# Minibinder variants against a MaoC family dehydratase

The target is a MaoC family dehydratase from Alphaproteobacteria.

Target sequence: MESALLALPGGTYVITPQRDAALREALAADPGPGNLAHPIFYYIASQVGMGLTVAELCARCDFNLADGAMITKSDVDFVDDLRVGDEYAVTGEIVSLIRKPSRTFGAVDVLTYRLRLTHPNRGLAATCVNEWILPQKGASA

Starting binder sequence: QISPEDLFGENLEEALVELAKKNPEEIKKVANKYKLKSLKMKKSEKYSPKEKKQAKQLLKLFLKKYLQ

Predicted complex (target, then binder):
Amino acid sequence: MESALLALPGGTYVITPQRDAALREALAADPGPGNLAHPIFYYIASQVGMGLTVAELCARCDFNLADGAMITKSDVDFVDDLRVGDEYAVTGEIVSLIRKPSRTFGAVDVLTYRLRLTHPNRGLAATCVNEWILPQKGASA
Amino acid sequence: QISPEDLFGENLEEALVELAKKNPEEIKKVANKYKLKSLKMKKSEKYSPKEKKQAKQLLKLFLKKYLQ
Repeated sequence: MESALLALPGGTYVITPQRDAALREALAADPGPGNLAHPIFYYIASQVGMGLTVAELCARCDFNLADGAMITKSDVDFVDDLRVGDEYAVTGEIVSLIRKPSRTFGAVDVLTYRLRLTHPNRGLAATCVNEWILPQKGASA
Repeated sequence: QISPEDLFGENLEEALVELAKKNPEEIKKVANKYKLKSLKMKKSEKYSPKEKKQAKQLLKLFLKKYLQ
């Protein structure tokens, strides 16, 4: 099977000091040393900055988000730490979309997409890989 | 009632903050019962074990509540 990489529009995201502090306070986390952002911002920045809503991402897969998507993976590799105050570039692509049989749904599509956060002066900071299950009720694999 | 589109757009950070504020004890317990197939964080030695655990727990709770 050949997988096609479909580039996502991308965008930017700034982890502001106010947003990092609010998140850390809500979690009862310690203040970060220096300008270190909380690691959960890998998900926030990449999802917000990928340039599509989740509904639009699903539509590119011929899937209506209202039918219920399930997330099965979000793995991140931090090449560098995430910094408060700096603007990250967000890039990414759909890695694969594979139809599989499912006893529960008849069929599912397994969507894999990859996102990157790149610092303007330090280069690549993080790569994450997300996996979704998109039920295809009534379809055959 | 907040739709997934609203939660994954510009409001994602605020939604996570509100979820954490409203569910402080549930966050601590969610990881033991919910099966996200994989949620790994590599090369994260500057982050404390507590911060990594908090990130995973909050994300699992969010995804359980709004996407699973």

All structures and binding effects here are computed, and only experiments could confirm them.

## Contacts around target Arg24, Leu27 and Tyr43

The first variant changes the binder's alanine 20 to valine, isoleucine 27 to tyrosine, lysine 40 to glutamate and glutamate 51 to aspartate, and is predicted to be highly advantageous. Tyr27 rests against target Leu27, which isoleucine only grazes, while Val20 retains target Leu27 and gives up Ala26. The shorter Asp51 keeps the salt bridge to target Arg24 and adds contact with His38, and position 40 keeps its partners. A closer fit around target Leu27 and His38 may explain the gain, though no mutation is isolated. This variant becomes the incumbent, the design on which further changes are made.

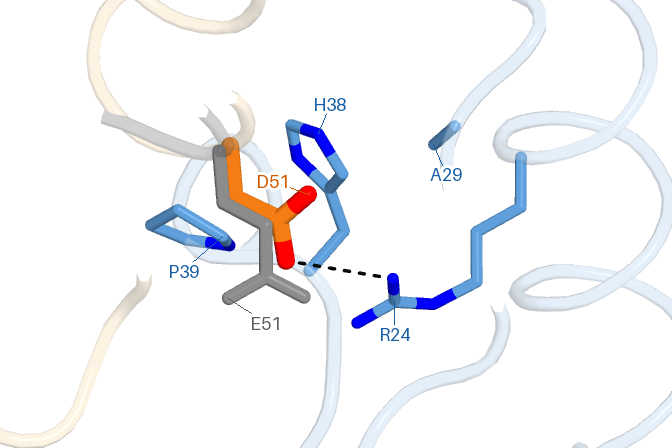
Glutamate 51 to aspartate beside target Arg24, His38 and Pro39, with the old side chain gray, the new one orange and target residues blue. Only one of the repeated predictions is pictured each time, with dashes for its possible hydrogen bonds; some don't hold up in repeat predictions, and the text doesn't count them.

Changing glutamate 13 to lysine and leucine 59 to phenylalanine is predicted to be severely damaging. Binder Glu13 lies against target Arg19, Phe41 and Ile44, whereas lysine finds no lasting partner, perhaps because the arginine repels it. Phe59 reaches beyond target Tyr43 to Ile71 and Ser74, but binder Ser38 loses hydrogen bonds to target Thr72 and Asp75, suggesting that the ring crowds the neighboring strand.

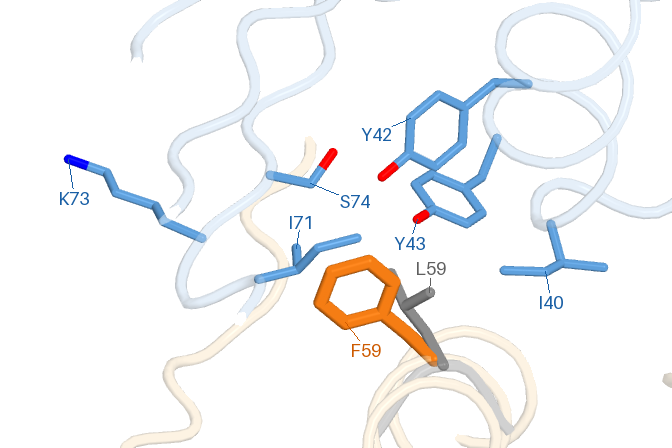
Leucine 59 to phenylalanine among target Tyr43, Ile71 and Ser74.

Glutamate 13 to glycine, valine 17 to isoleucine, tyrosine 27 to phenylalanine and glutamate 40 to lysine are together predicted to be tolerated, with essentially no change, so the incumbent stays. Gly13 loses most of the glutamate's contacts, but binder Glu14 forms a salt bridge to target Arg19 and Ile17 adds target Ala26, possibly compensating. Phe27 still covers target Leu27. Position 40 bonds to target Asp75 and Val76 through its backbone, which may be why either charge fits.

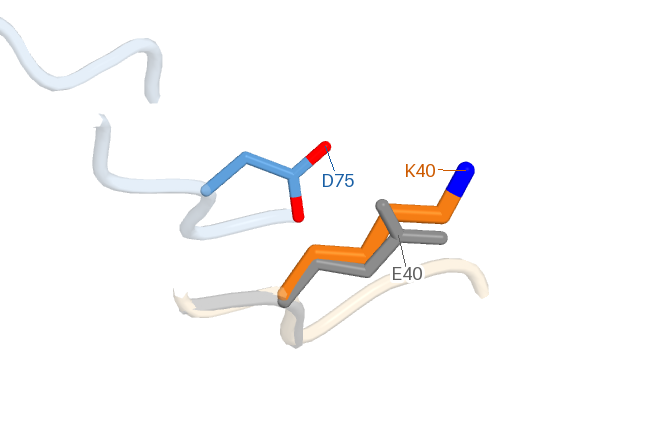
Glutamate 40 to lysine next to target Asp75.

Replacing phenylalanine 8 with tryptophan and leucine 12 with isoleucine is predicted to be damaging. The larger ring keeps target Gln47 and Val54 but trades Trp132 for Tyr43. Ile12 meets the same target residues as leucine: Tyr43, Ile44 and Val48. Farther off, binder Met41 and Leu67 lose target Tyr42 and Ile71, respectively, so the new shapes may alter how the binder sits.

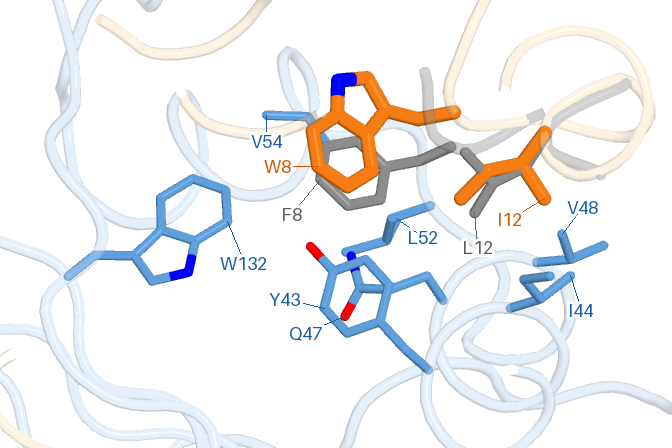
Phenylalanine 8 to tryptophan and leucine 12 to isoleucine near target Tyr43, Ile44, Val54 and Trp132.

A variant combining glycine 9 to methionine, lysine 43 to arginine, glutamine 54 to threonine and alanine 55 to phenylalanine is predicted to be damaging. Met9 gains target Gln47, Arg43 pairs with target Asp77 and Phe55 reaches target Tyr42. However, the shorter Thr54 loses glutamine's hydrogen bond to the backbone of target Leu27, and binder Leu12, Leu16 and Tyr27 each lose packing. A bulky ring in alanine's place may hold the surfaces apart.

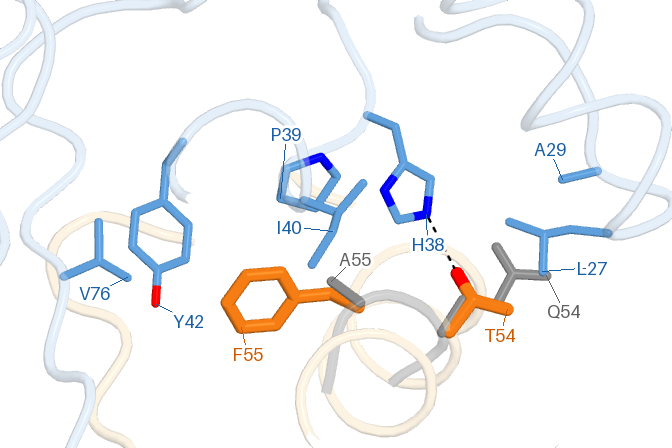
Alanine 55 to phenylalanine and glutamine 54 to threonine with target Leu27, His38, Pro39 and Tyr42.

Leucine 16 to lysine, paired with lysine 52 to serine, is predicted to be strongly damaging. In the incumbent, Leu16 sits against target Ile44, while Lys52 only brushes target Pro39. The variant cannot be placed reliably, so its contacts are unknown. A charge at the nonpolar Leu16 site is the likelier cause.

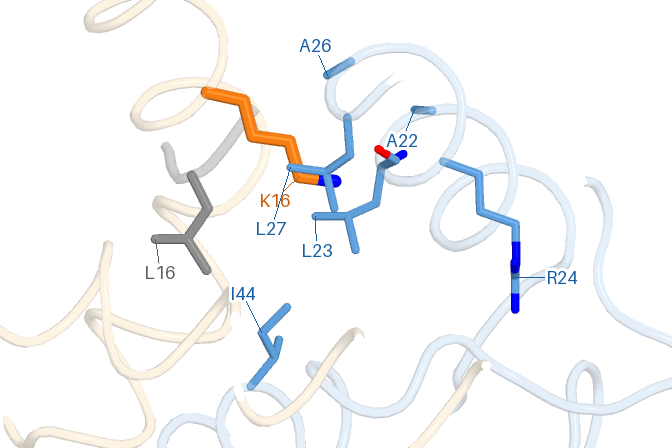
Leucine 16 to lysine, laid onto the incumbent's pose, near target Leu23, Leu27 and Ile44.

With valine 20 to tyrosine and phenylalanine 62 to leucine, the effect is predicted to be severely damaging. Both positions keep their target partners, Leu27 and Tyr43 respectively. Yet binder Tyr27 leaves target Leu27, and binder Met41 leaves target Tyr42. Tyr20 may displace its aromatic neighbor, or Leu62 may fill its space less well.

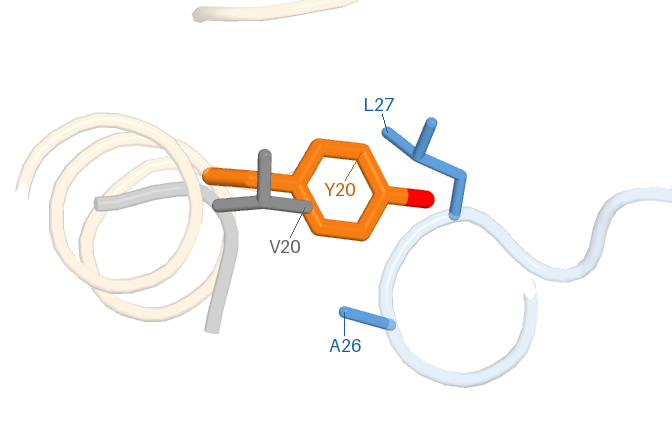
Valine 20 to tyrosine beside target Ala26 and Leu27.

## The target strand at Asp75 and the helix at Ile44

Leucine 39 to alanine, glutamate 40 to methionine, aspartate 51 to tyrosine and phenylalanine 62 to aspartate are jointly predicted to be very damaging. No trustworthy bound arrangement emerges. Judging from the incumbent, the mutations trim the side chain on target Ser74, remove the acid paired with target Arg24 and put a charge against target Tyr43. Any of these could contribute.

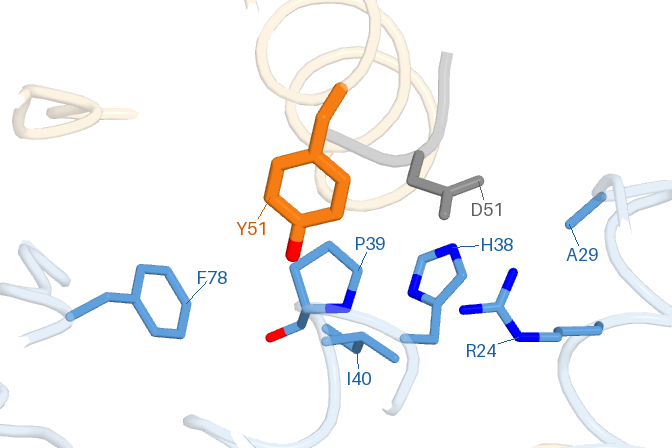
Aspartate 51 to tyrosine, overlaid on the incumbent's pose, with target Arg24, His38 and Pro39.

The combination of leucine 12 to methionine, leucine 39 to isoleucine, lysine 43 to arginine and leucine 59 to methionine is predicted to be damaging. Both methionines preserve the leucines' contacts, and Arg43 gains a salt bridge to target Asp77. Ile39, however, only skims target Ser74 and Asp75, and binder Lys37 loses its backbone bond to target Thr72. Isoleucine branches close to the backbone, which may disturb the pairing here.

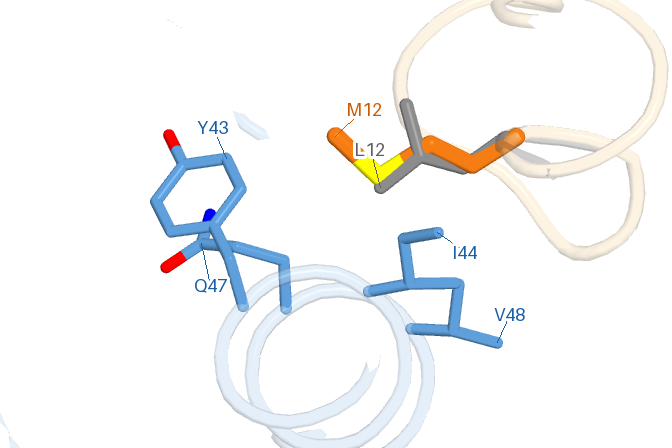
Leucine 12 to methionine against target Tyr43, Ile44 and Val48.

Mutating glycine 9 to aspartate and leucine 16 to arginine is predicted to be strongly damaging. Neither new side chain settles on the target. Target Ile44 loses both binder positions 12 and 16, and binder Phe8 leaves target Val54. As with the earlier lysine, the result suggests that position 16 needs to stay nonpolar, although Asp9 may share the blame.

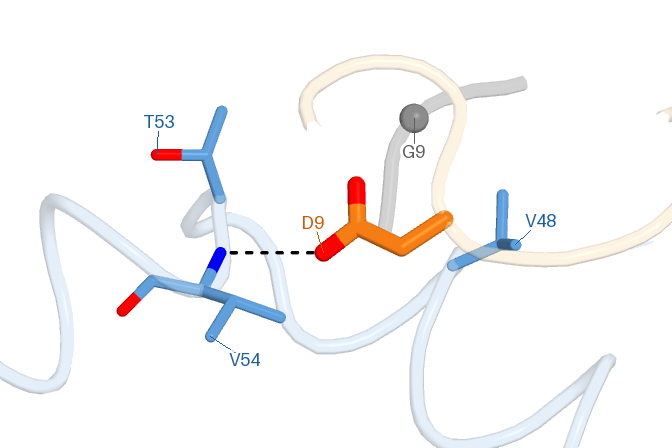
Glycine 9 to aspartate near target Val48, Thr53 and Val54.

## The ends of the target strand, Asp81 and Met70

Lysine 33 to serine with lysine 46 to asparagine is predicted to be advantageous. Position 33 has no persistent target contact in either form. Asn46 stays against target Asp81, replacing a salt bridge with a hydrogen bond. A short, neutral side chain may suit this loop, but the contacts do not clearly explain the gain. Both mutations pass into the incumbent.

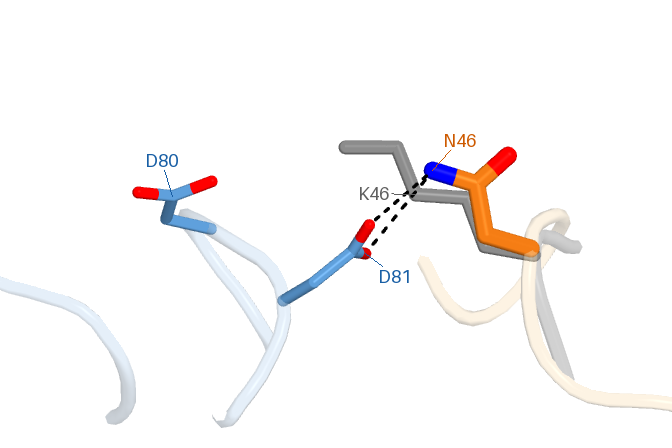
Lysine 46 to asparagine beside target Asp80 and Asp81.

Taken together, leucine 39 to isoleucine, serine 44 to arginine, lysine 52 to proline and leucine 59 to phenylalanine are predicted to be severely damaging. The binder's placement becomes uncertain. Proline may break the helix that carries binder Asp51 and Gln54, and arginine may be too large for serine's spot on target Phe78. Ile39 and Phe59 also appear in earlier unfavorable variants, though never alone.

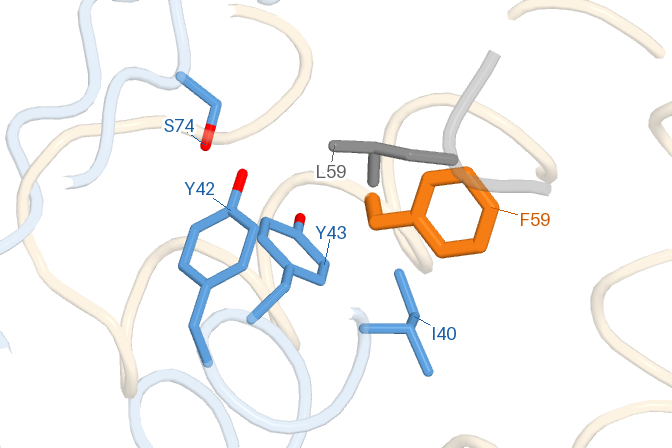
Leucine 59 to phenylalanine, laid onto the incumbent's pose, among target Ile40, Tyr42, Tyr43 and Ser74.

Changing alanine 31 to threonine and lysine 35 to tyrosine is predicted to be advantageous. Lys35 has no stable partner, whereas Tyr35 lies against target Met70, whose sulfur-containing side chain suits an aromatic ring. Binder Leu59 also gains target Ile40 and Tyr42, although binder Lys37 loses a salt bridge to target Glu131. Position 31 stays off the target, making tyrosine the more plausible contributor. The incumbent now carries both mutations.

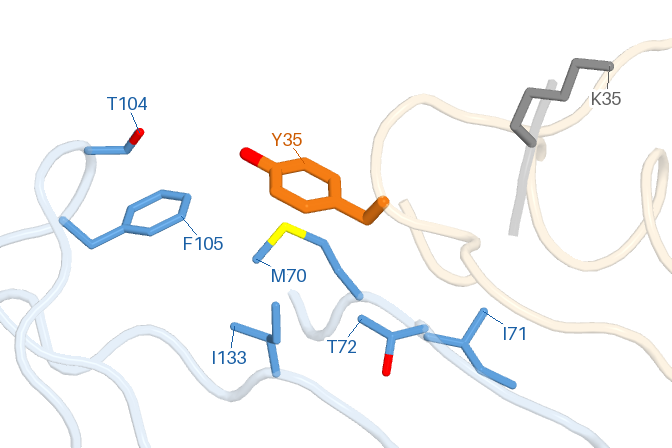
Lysine 35 to tyrosine near target Met70, Ile71 and Thr72, with the old binder laid onto the new pose.

## Contacts around target Val54, Ala22 and Leu27

A variant with proline 4 to serine, phenylalanine 8 to leucine, glycine 9 to asparagine and leucine 36 to lysine is predicted to be highly damaging. Leu8 keeps target Val54 but lacks the ring's contacts with Tyr43 and Gln47. Position 36 lets go of target Thr72, and neighboring binder Tyr35 loses target Met70. Positions 4 and 9 remain marginal, so the lost packing at two separate sites is the likelier explanation.

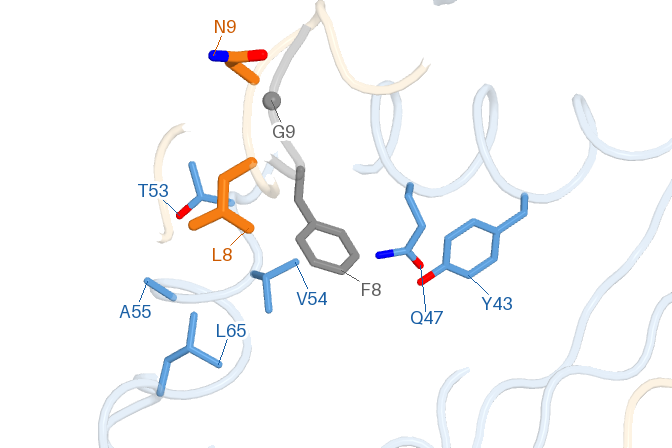
Phenylalanine 8 to leucine and glycine 9 to asparagine near target Tyr43, Gln47 and Val54.

Phenylalanine 8 to methionine plus aspartate 51 to leucine is predicted to be damaging. The binder shifts, with Met8 leaving target Tyr43 for Ala69, Ile71 and Trp132, while binder Leu12, Glu13 and Val17 each shed contact. Leu51 still touches target His38 and Pro39 but cannot form the salt bridge to Arg24. Both the ring and the acid may help keep the binder aligned.

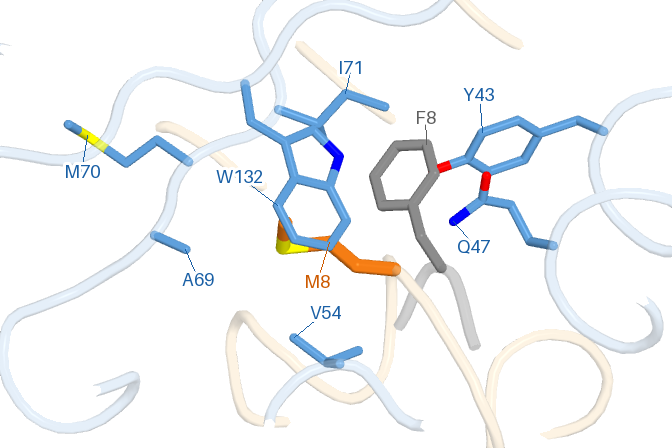
Phenylalanine 8 to methionine among target Tyr43, Val54, Ile71 and Trp132, with the old binder laid onto the new pose.

Glutamate 5 to alanine, valine 20 to methionine, leucine 39 to methionine and lysine 50 to methionine are predicted to be severely damaging as a set. There is no dependable model of this complex. In the incumbent, Glu5, Val20 and Leu39 touch target Ala55, Leu27 and Ser74, respectively, and Lys50 forms a salt bridge to target Asp30. Losing that charge pair or reshaping the nonpolar contacts could account for the result.

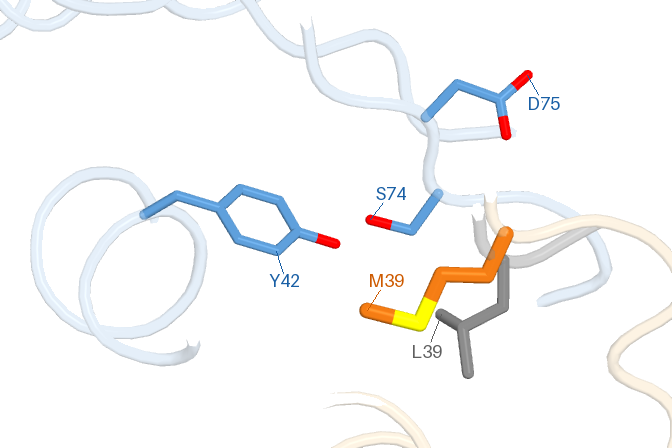
Leucine 39 to methionine beside target Tyr42, Ser74 and Asp75.

Pairing valine 17 to isoleucine with lysine 29 to asparagine is predicted to be strongly damaging. Val17 nestles against target Ala22, Leu23 and Ala26, while Lys29 has no regular partner on the target. The variant has no reliable placement, and the old contacts do not explain why, since Ile17 is part of the earlier tolerated variant.

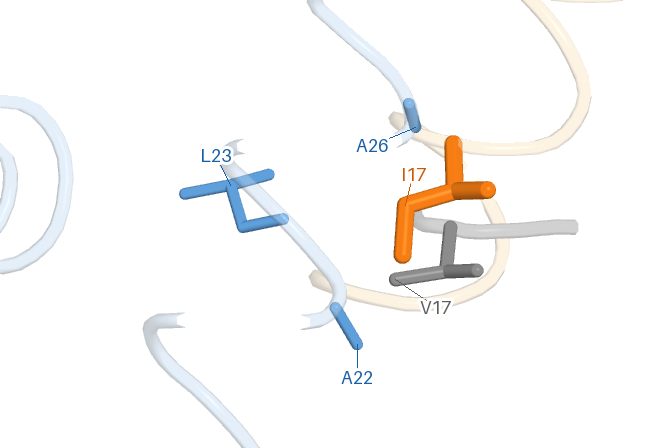
Valine 17 to isoleucine against target Ala22, Leu23 and Ala26.

When valine 17 to isoleucine comes with leucine 19 to valine, the result is predicted to be very damaging. The binder moves: position 17 loses target Ala22, and binder Leu12, Glu13 and Tyr35 lose target Val48, Leu23 and Met70, respectively. Position 19 has no sustained target contact either way, so it may act through the binder's own fold. Whether isoleucine fits at 17 may depend on its surroundings, such as the glycine at 13 in the tolerated variant.

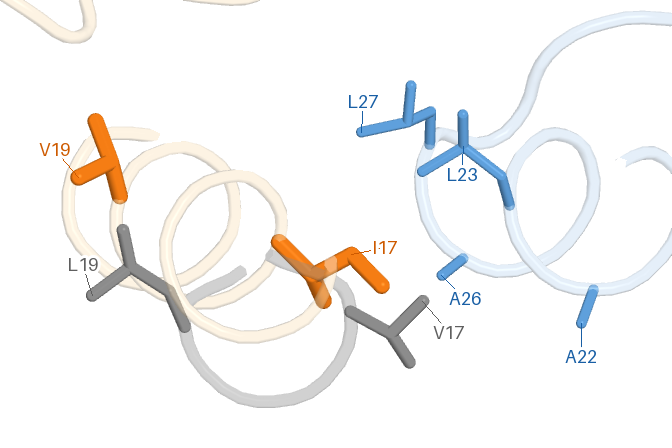
Valine 17 to isoleucine and leucine 19 to valine near target Ala22, Leu23, Ala26 and Leu27.

## The whole interface

The best design carries Val20, Tyr27, Thr31, Ser33, Tyr35, Glu40, Asn46 and Asp51, and is predicted to bind far better than the starting one.

Best binder sequence: QISPEDLFGENLEEALVELVKKNPEEYKKVTNSYYLKSLEMKKSENYSPKDKKQAKQLLKLFLKKYLQ

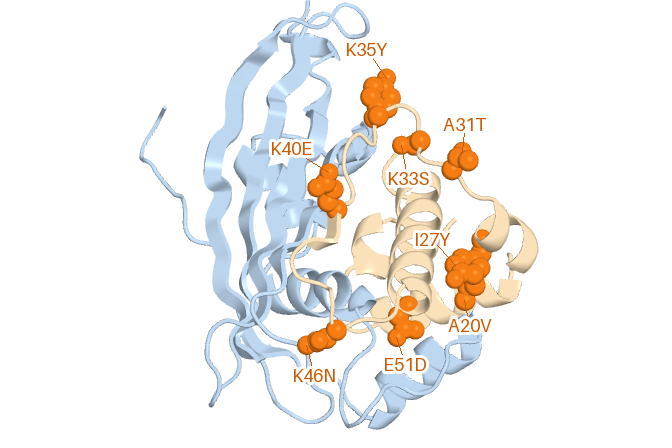
The final complex, with the target pale blue, the binder pale orange and side chains that differ from the start as orange spheres.

The predictions favor a binder whose residues 37 to 42 pair by backbone hydrogen bonds with the target strand from Thr72 to Phe78. Leucine is preferred at binder position 39, while 40 accepts either charge. On the flanks, the favored design sets an aromatic residue at 35 against target Met70, leucine at 36 against target Thr72 and asparagine at 46 against target Asp81.

Over the target helices, the predictions favor closely sized nonpolar side chains. Binder Phe8, Leu12, Leu16, Leu59 and Phe62 cover the patch around target Tyr43 and Ile44, and binder Val17, Val20 and a ring at 27 cover target Ala22 to Leu27. A small Ala55 sits on target Pro39 and Ile40. At the polar edge, binder Lys50, Asp51 and Gln54 match target Asp30, Arg24 and His38, respectively.

The predictions disfavor charge at binder positions 16, 36 and 62, lysine at 13, large side chains at 20 and 55, phenylalanine at 59, proline at 52, and loss of Phe8 or the acid at 51. Because every variant changes several residues, each of these preferences is inferred from combinations.